# A nanobody against a Nocardia TUDOR domain protein

The target was the hypervirulence associated protein TUDOR domain-containing protein from Nocardia.

Target sequence: MGEVFAVGDRIEWWSDIDGGPAEPGDPGAKKHTGTVASVHRNPNDDRQVVAYLVTSRSGVAGTYTTTVRPDLHRPTAATS

Starting nanobody, numbered sequentially rather than by an antibody scheme: QVQLQESGGGLVQPGGSLRLSCAASGRILRIKEMSWFRQAPGKEREFVAVAVRYRGATFYADSVQGRFTVSRDDAKNTVYLQMNSLKPEDTAVYYCAILALDEGGEPPEYWGQGTQVTVSA

The two are predicted to dock like this:
Amino acid sequence: MGEVFAVGDRIEWWSDIDGGPAEPGDPGAKKHTGTVASVHRNPNDDRQVVAYLVTSRSGVAGTYTTTVRPDLHRPTAATS
Amino acid sequence: QVQLQESGGGLVQPGGSLRLSCAASGRILRIKEMSWFRQAPGKEREFVAVAVRYRGATFYADSVQGRFTVSRDDAKNTVYLQMNSLKPEDTAVYYCAILALDEGGEPPEYWGQGTQVTVSA
Repeated sequence: MGEVFAVGDRIEWWSDIDGGPAEPGDPGAKKHTGTVASVHRNPNDDRQVVAYLVTSRSGVAGTYTTTVRPDLHRPTAATS
Repeated sequence: QVQLQESGGGLVQPGGSLRLSCAASGRILRIKEMSWFRQAPGKEREFVAVAVRYRGATFYADSVQGRFTVSRDDAKNTVYLQMNSLKPEDTAVYYCAILALDEGGEPPEYWGQGTQVTVSA
């Protein structure tokens, strides 16, 4: 059971270039961080989060928004 | 430089349907996510739907779940939004956005100019 995050929480996760799951050390795996912008829950079980929309910052593009799925990306609290 | 061209907006009666398209052109290596957002007058921009490249996954805001369908055609770098059972609450400017992958590993985000959807009796 993973931690459930709220709007405003900072999280980190690993993904591949297609948005799929990745582990630290996997070829092509990248670590991401961002701030939860919205929380999207299973309409039939509102204790289950199915996705977060996350706003992240890019050194090149400024800010961007992406999806983080607990069942794929297993996000954790970001360490500053 | 990447450019987004949205189309398909218009005026429709409640219960009607519209299909939005957004074609991305330019120097694009890979598009990680293709998304739709909308902004009604006096409101903040809100998420509508996203199509992720990974296994074709899709995700929707609660307010449109079951009525809207997002899809993408990676050969054409185009995202679609099929909007059915439209309600006056769906009236907004609809924006497409893409999250592309550049060579530096940072995913630059690009936005279209928006297309107006008006649902009125």

Every structure and change in binding described here was predicted by computation, not measured.

## CDR1 and CDR2 beside target I17 to G19

The first variant combined R30->W and G104->P, and scoring placed its predicted binding below that of the starting sequence. In the binder's CDR1, R30 had rested against target I17 and formed a salt bridge with target D18, while G104 in CDR3 had no lasting contact. The variant could not be placed reliably on the target. Tryptophan cannot pair charges with an aspartate, and proline restricts a loop, so either swap may have been responsible. The starting design remained the parent sequence.

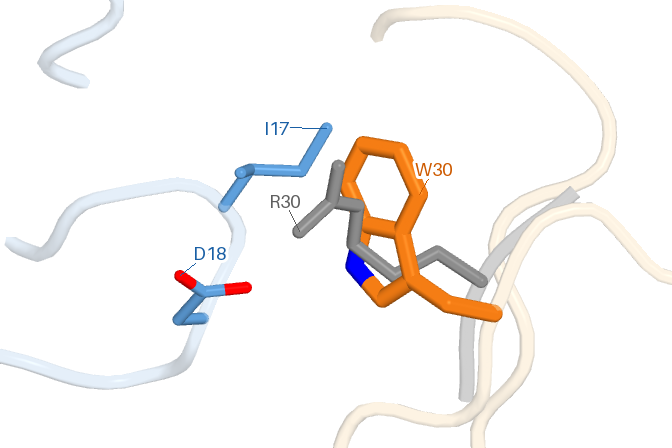
R30->W beside target I17 and D18, with the old side chain in gray, the new one in orange and target residues in blue. Throughout, dashed lines are the polar contacts of just the one model drawn; the text goes by what most predictions agree on, which may be fewer bonds.

In predicted binding, the variant with L29->F and V52->F was improved. Binder V52 had only grazed target D18 and T67, whereas F52 lay against target G19, T67, R69 and H73. Binder F29 merely brushed target I17, so the likelier contributor was the ring at 52, filling space that valine could not reach. The backbone of binder T58 also gained a hydrogen bond to target R69, while binder E33 lost one to target T67. Both swaps entered the parent sequence.

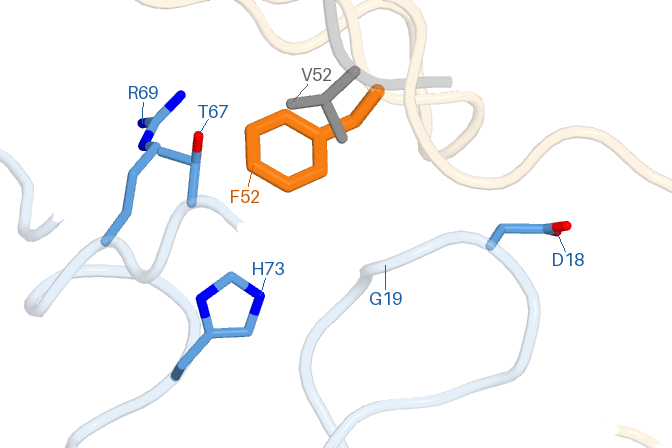
V52->F with target D18, G19, T67, R69 and H73.

Computation for F52->L with L99->I gave weaker binding than the parent sequence. Binder L52 only skimmed target D18, G19 and L72, suggesting that a smaller hydrophobic group could not replace the broad ring. In CDR3, I99 kept leucine's contact with target Y64 but lost target T66. Neither swap was kept.

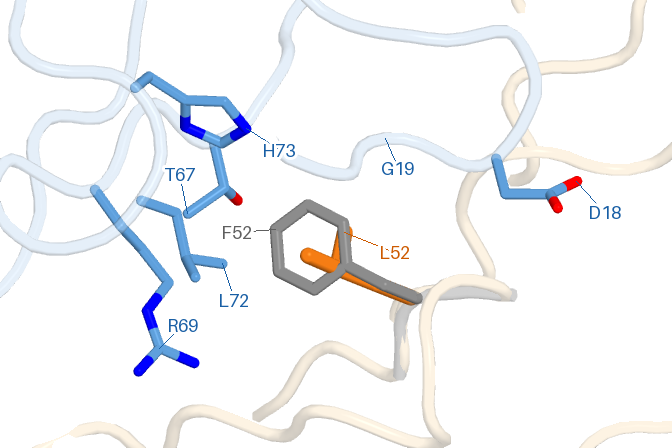
F52->L with target D18, G19, T67, R69, L72 and H73.

## Along target Y64 to R69 and its flanks

When introduced together, A57->T and G105->S impaired predicted binding. Binder T57 settled against target R69, which alanine had scarcely reached, but neighboring T58 lost its backbone hydrogen bond to that arginine. The backbone bond from binder G105 to target K30 also vanished, as did the contacts of binder E106 with target S58 and binder P107 with target Y64. These losses suggested a shifted CDR3, and the parent sequence stood.

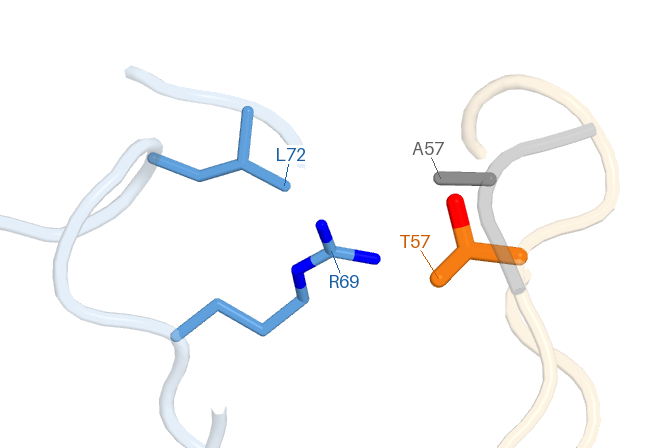
A57->T near target R69 and L72.

Against the parent sequence, E33->Q with F52->Q was predicted to be weaker. Binder Q33 still hydrogen-bonded to target T66 but lost glutamate's bond to the target T67 backbone. Flexible, polar Q52 made only glancing contact with target T67 and H73, where the ring had sat snugly. Binder V50, T58 and E106 also lost contacts, and the variant was dropped.

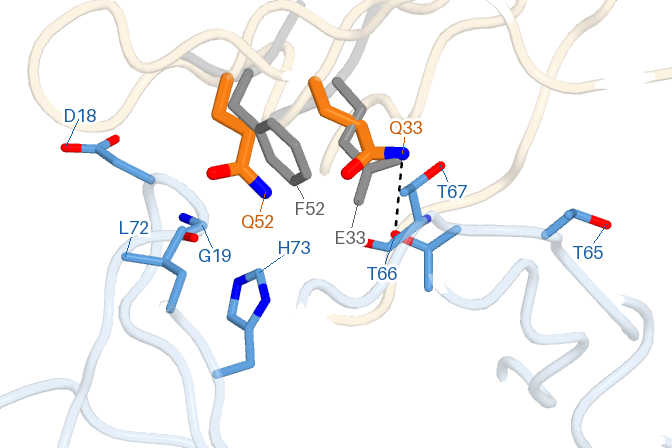
F52->Q and E33->Q with target D18, G19, T65 to T67, L72 and H73.

With K32->Y and E109->D made, the nanobody was expected to bind worse. Binder Y32 added target D18 to lysine's contact with target G19. However, binder E109 had leaned on target Y64 and hydrogen-bonded to the target T65 backbone, and D109 did neither, perhaps because aspartate is one carbon shorter. Other contacts came and went, including a loss of the bond from binder E33 to the target T67 backbone. Both swaps were discarded.

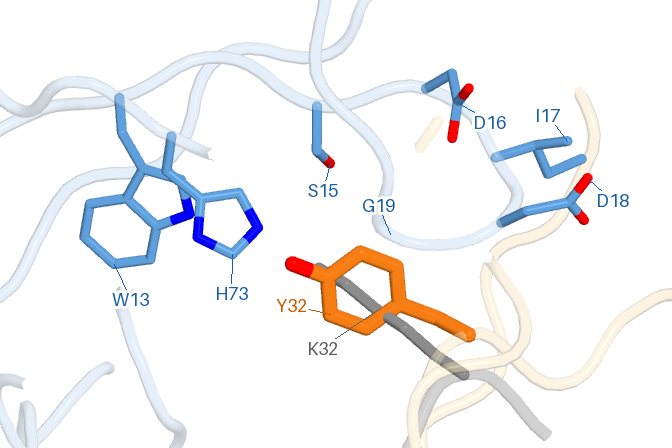
K32->Y with target W13, S15 to G19 and H73.

Scoring of E33->Q with E106->G put predicted binding far below the parent sequence, and no dependable bound structure emerged. Binder E33 had bonded to target T66 and T67, while binder E106 had made a salt bridge with target K30 and a hydrogen bond to target S58. Removing both carboxylates may have loosened two loops at once.

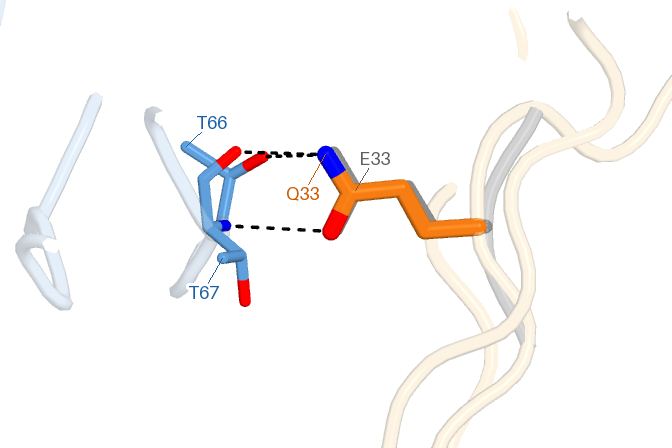
E33->Q beside target T66 and T67.

For modelled binding, the variant carrying R30->M and L99->F was severely impaired. Its position on the target was uncertain, leaving only the old contacts as clues. Methionine could not preserve the salt bridge from binder R30 to target D18, and phenylalanine may have crowded the place where binder L99 met target Y64 and T66. The parent sequence was unchanged.

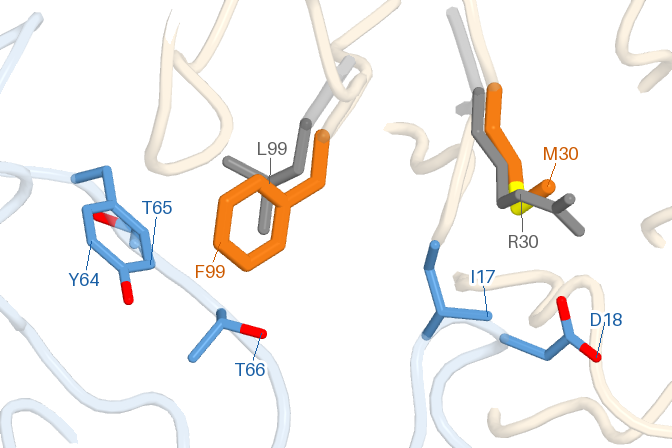
L99->F and R30->M with target I17, D18 and Y64 to T66.

The computed result for F29->R with V50->I was much weaker binding. Local contacts explained little: binder position 29 lost only a faint touch on target I17, and binder I50 met target T67 as valine had. Despite some gains elsewhere, binder E33 lost its packing against target T66 and its bond to the target T67 backbone, and binder T58 let go of target R69. The extra bulk at 50 possibly displaced these neighbors. Neither swap was retained.

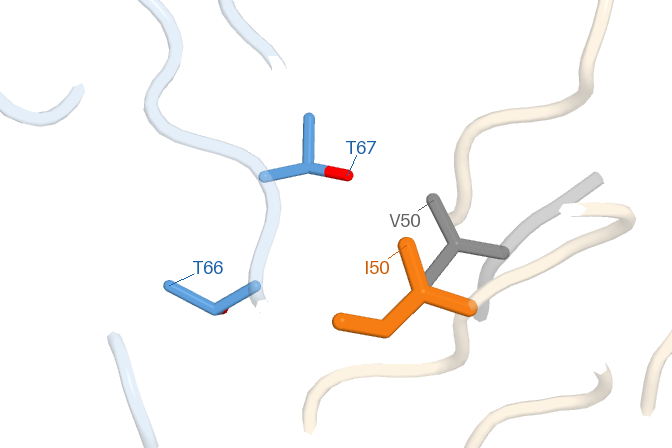
Binder V50->I beside target T66 and T67.

## CDR3 and CDR2 around target S58, D18 and R69

Introducing E106->H and E109->S had about no effect on predicted binding. Binder H106 gave up the links to target K30 and S58, while binder S109 stayed against target Y64 without bonding to the target T65 backbone. These polar interactions appeared dispensable here, perhaps because water competes well for them. That implied that losing the charge at 106 was not enough to explain the earlier E33->Q and E106->G result. The parent sequence kept both glutamates.

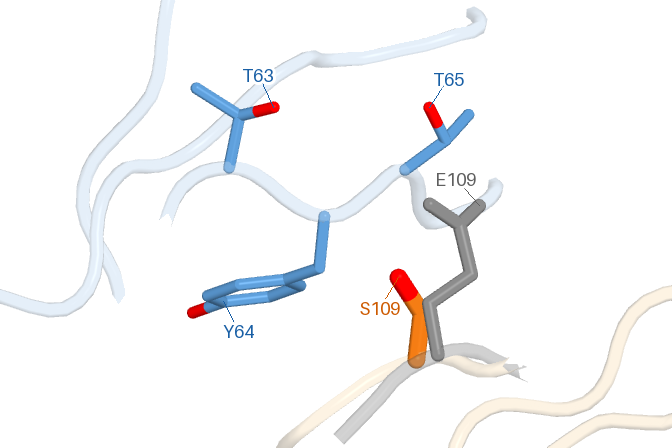
E109->S along target T63, Y64 and T65.

Compared with the parent sequence, R53->F with Y54->W was modelled as far weaker, with no trustworthy placement on the target. Binder R53 had supplied a second salt bridge to target D18. Binder Y54 had bonded to that residue backbone to backbone and lain along the target loop from D18 to P21. Lost charge, an oversized ring, or both could have disrupted this arrangement.

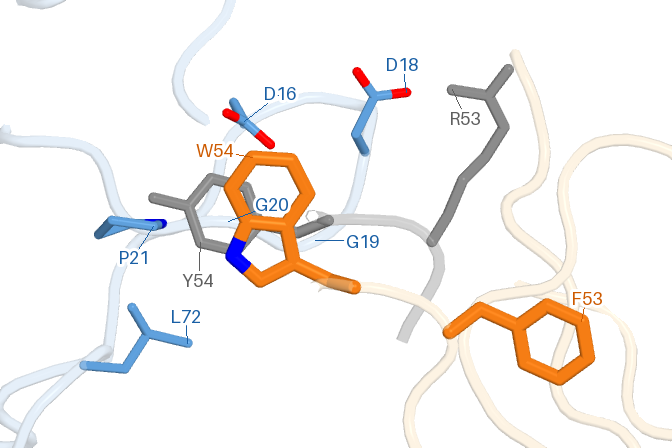
Y54->W and R53->F with target D16, D18 to P21 and L72.

Once A57->I and T58->L were made, the nanobody was predicted to bind far worse. Binder A57 had sat just within reach of target R69 and L72, and the backbone of binder T58 had bonded to that arginine. Two larger hydrophobic side chains may not have fitted there, although no reliable complex was available to show it. The variant was set aside.

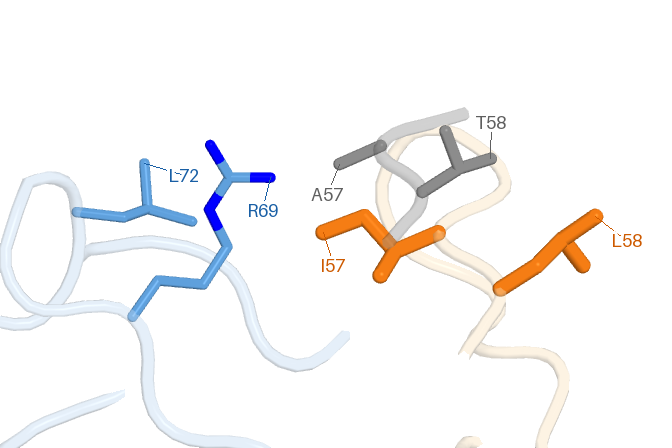
A57->I and T58->L near target R69 and L72.

Scoring of A57->S with P108->Y placed predicted binding far above the parent sequence. Binder S57 offered a small hydroxyl group that hydrogen-bonded to target R69, a bond that threonine had not made. Binder Y108 lay against target A61 as proline had, while binder P107 gained target S58 and binder L99 lost target T66. The new bond and a reseated CDR3 may both have helped, but such modest changes did not fully explain so large a gain. Both swaps were carried forward.

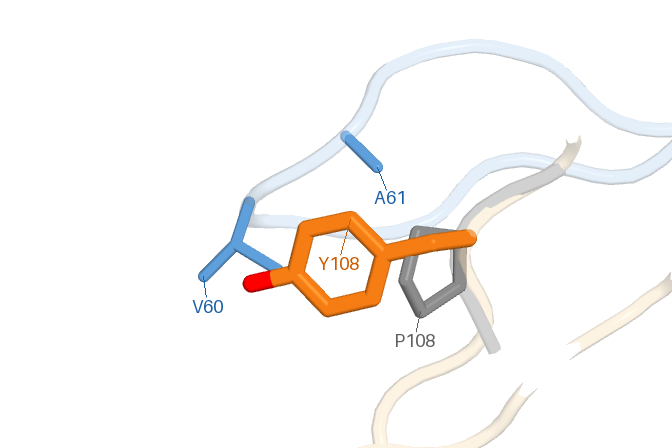
P108->Y beside target V60 and A61.

As for predicted binding, the variant with F59->I and G105->Q was improved. Binder I59 kept target A51 and traded the ring's contacts with target H40 and V50 for target R69. Binder G105 had no persistent contact in this parent sequence, whereas the longer Q105 reached target I17 and K30. Binder E33 also regained a hydrogen bond to target T67, and framework F37 met target L53. Either swap could have driven the gain, and both joined the parent sequence.

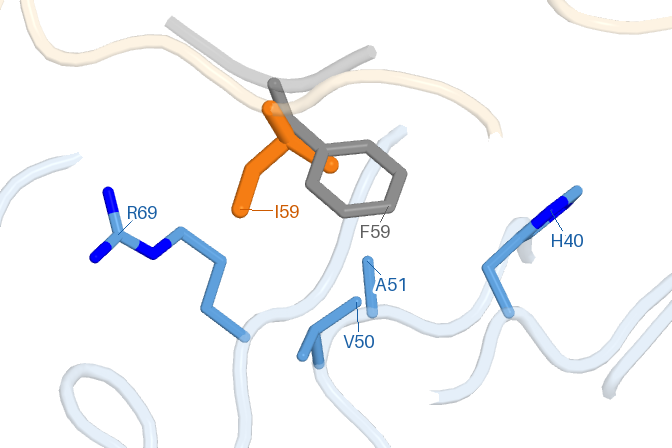
F59->I with target H40, V50, A51 and R69.

## CDR2 between target D18 and H73

Computation for F52->D with L99->Y indicated much weaker binding. Binder D52 formed a salt bridge with target R69 but gave up the ring's broad packing, while binder Y99 kept target Y64 and added target T66. Binder K32, V50 and Y54 each lost a contact. The charge pair probably could not repay the lost packing and the cost of stripping water from aspartate, though Y99 may have contributed. Neither swap was adopted.

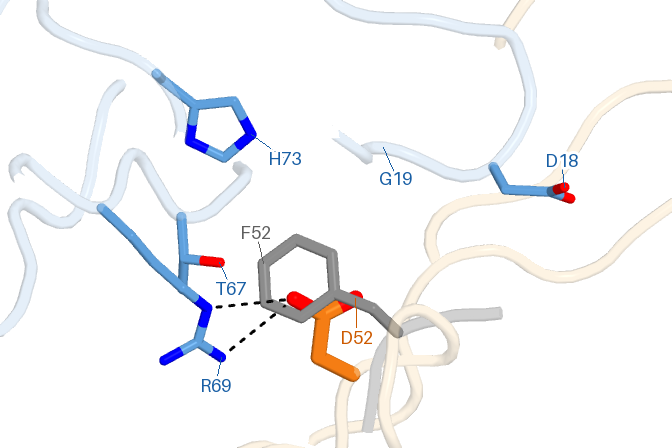
F52->D with target D18, G19, T67, R69 and H73.

When put into the parent sequence, R30->G and Y54->H greatly impaired predicted binding. Binder G30 had no side chain to reach target I17 or D18. Binder H54 preserved the backbone bond and the contacts along target D18 to P21, losing only target L72. The missing arginine therefore seemed the likelier cause, and the parent sequence was retained.

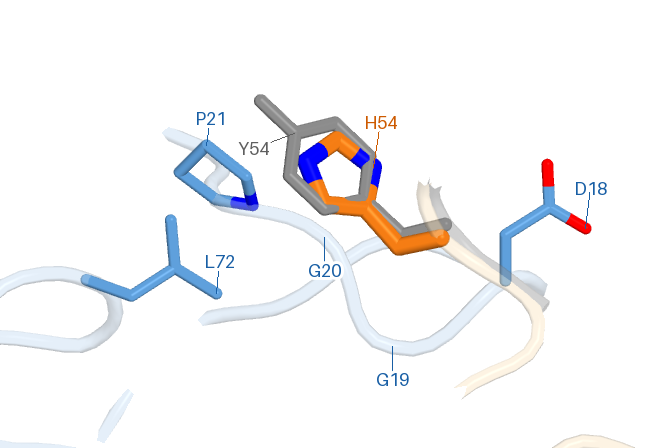
Y54->H with target D18 to P21 and L72.

## The whole interface

The best design carried L29->F, V52->F, A57->S, F59->I, G105->Q and P108->Y. It was predicted to bind far better than the start, with a confidently modelled interface.

Final sequence: QVQLQESGGGLVQPGGSLRLSCAASGRIFRIKEMSWFRQAPGKEREFVAVAFRYRGSTIYADSVQGRFTVSRDDAKNTVYLQMNSLKPEDTAVYYCAILALDEGQEPYEYWGQGTQVTVSA

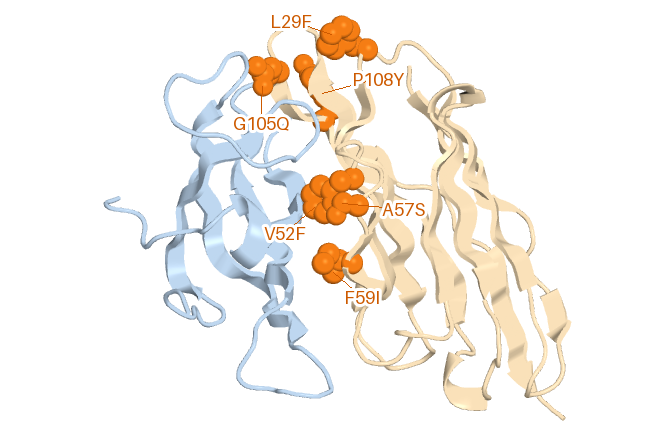
The final complex, with the target in pale blue, the binder in pale orange and the side chains that differ from the start as orange spheres.

Because swaps always came in pairs, the preferences of single positions remained inferences. The predictions favored positive binder side chains at 30 and 53 around target D18, tyrosine at 54 along the adjoining target loop, and phenylalanine at 52 among target G19, T67, R69 and H73. Along the target strand from Y64 to T67, they favored a hydrogen-bonding glutamate at binder 33 and leucine at 99. Serine at 57 and isoleucine at 59 appeared to suit target R69, arriving respectively with binder Y108 against target V60 and A61, and binder Q105 against target I17 and K30.

The predictions tolerated histidine at binder 106 together with serine at 109. They disfavored variants that removed the arginine at 30 or 53, neutralized 33, put a smaller or polar side chain at 52, or added hydrophobic bulk at 57 and 58.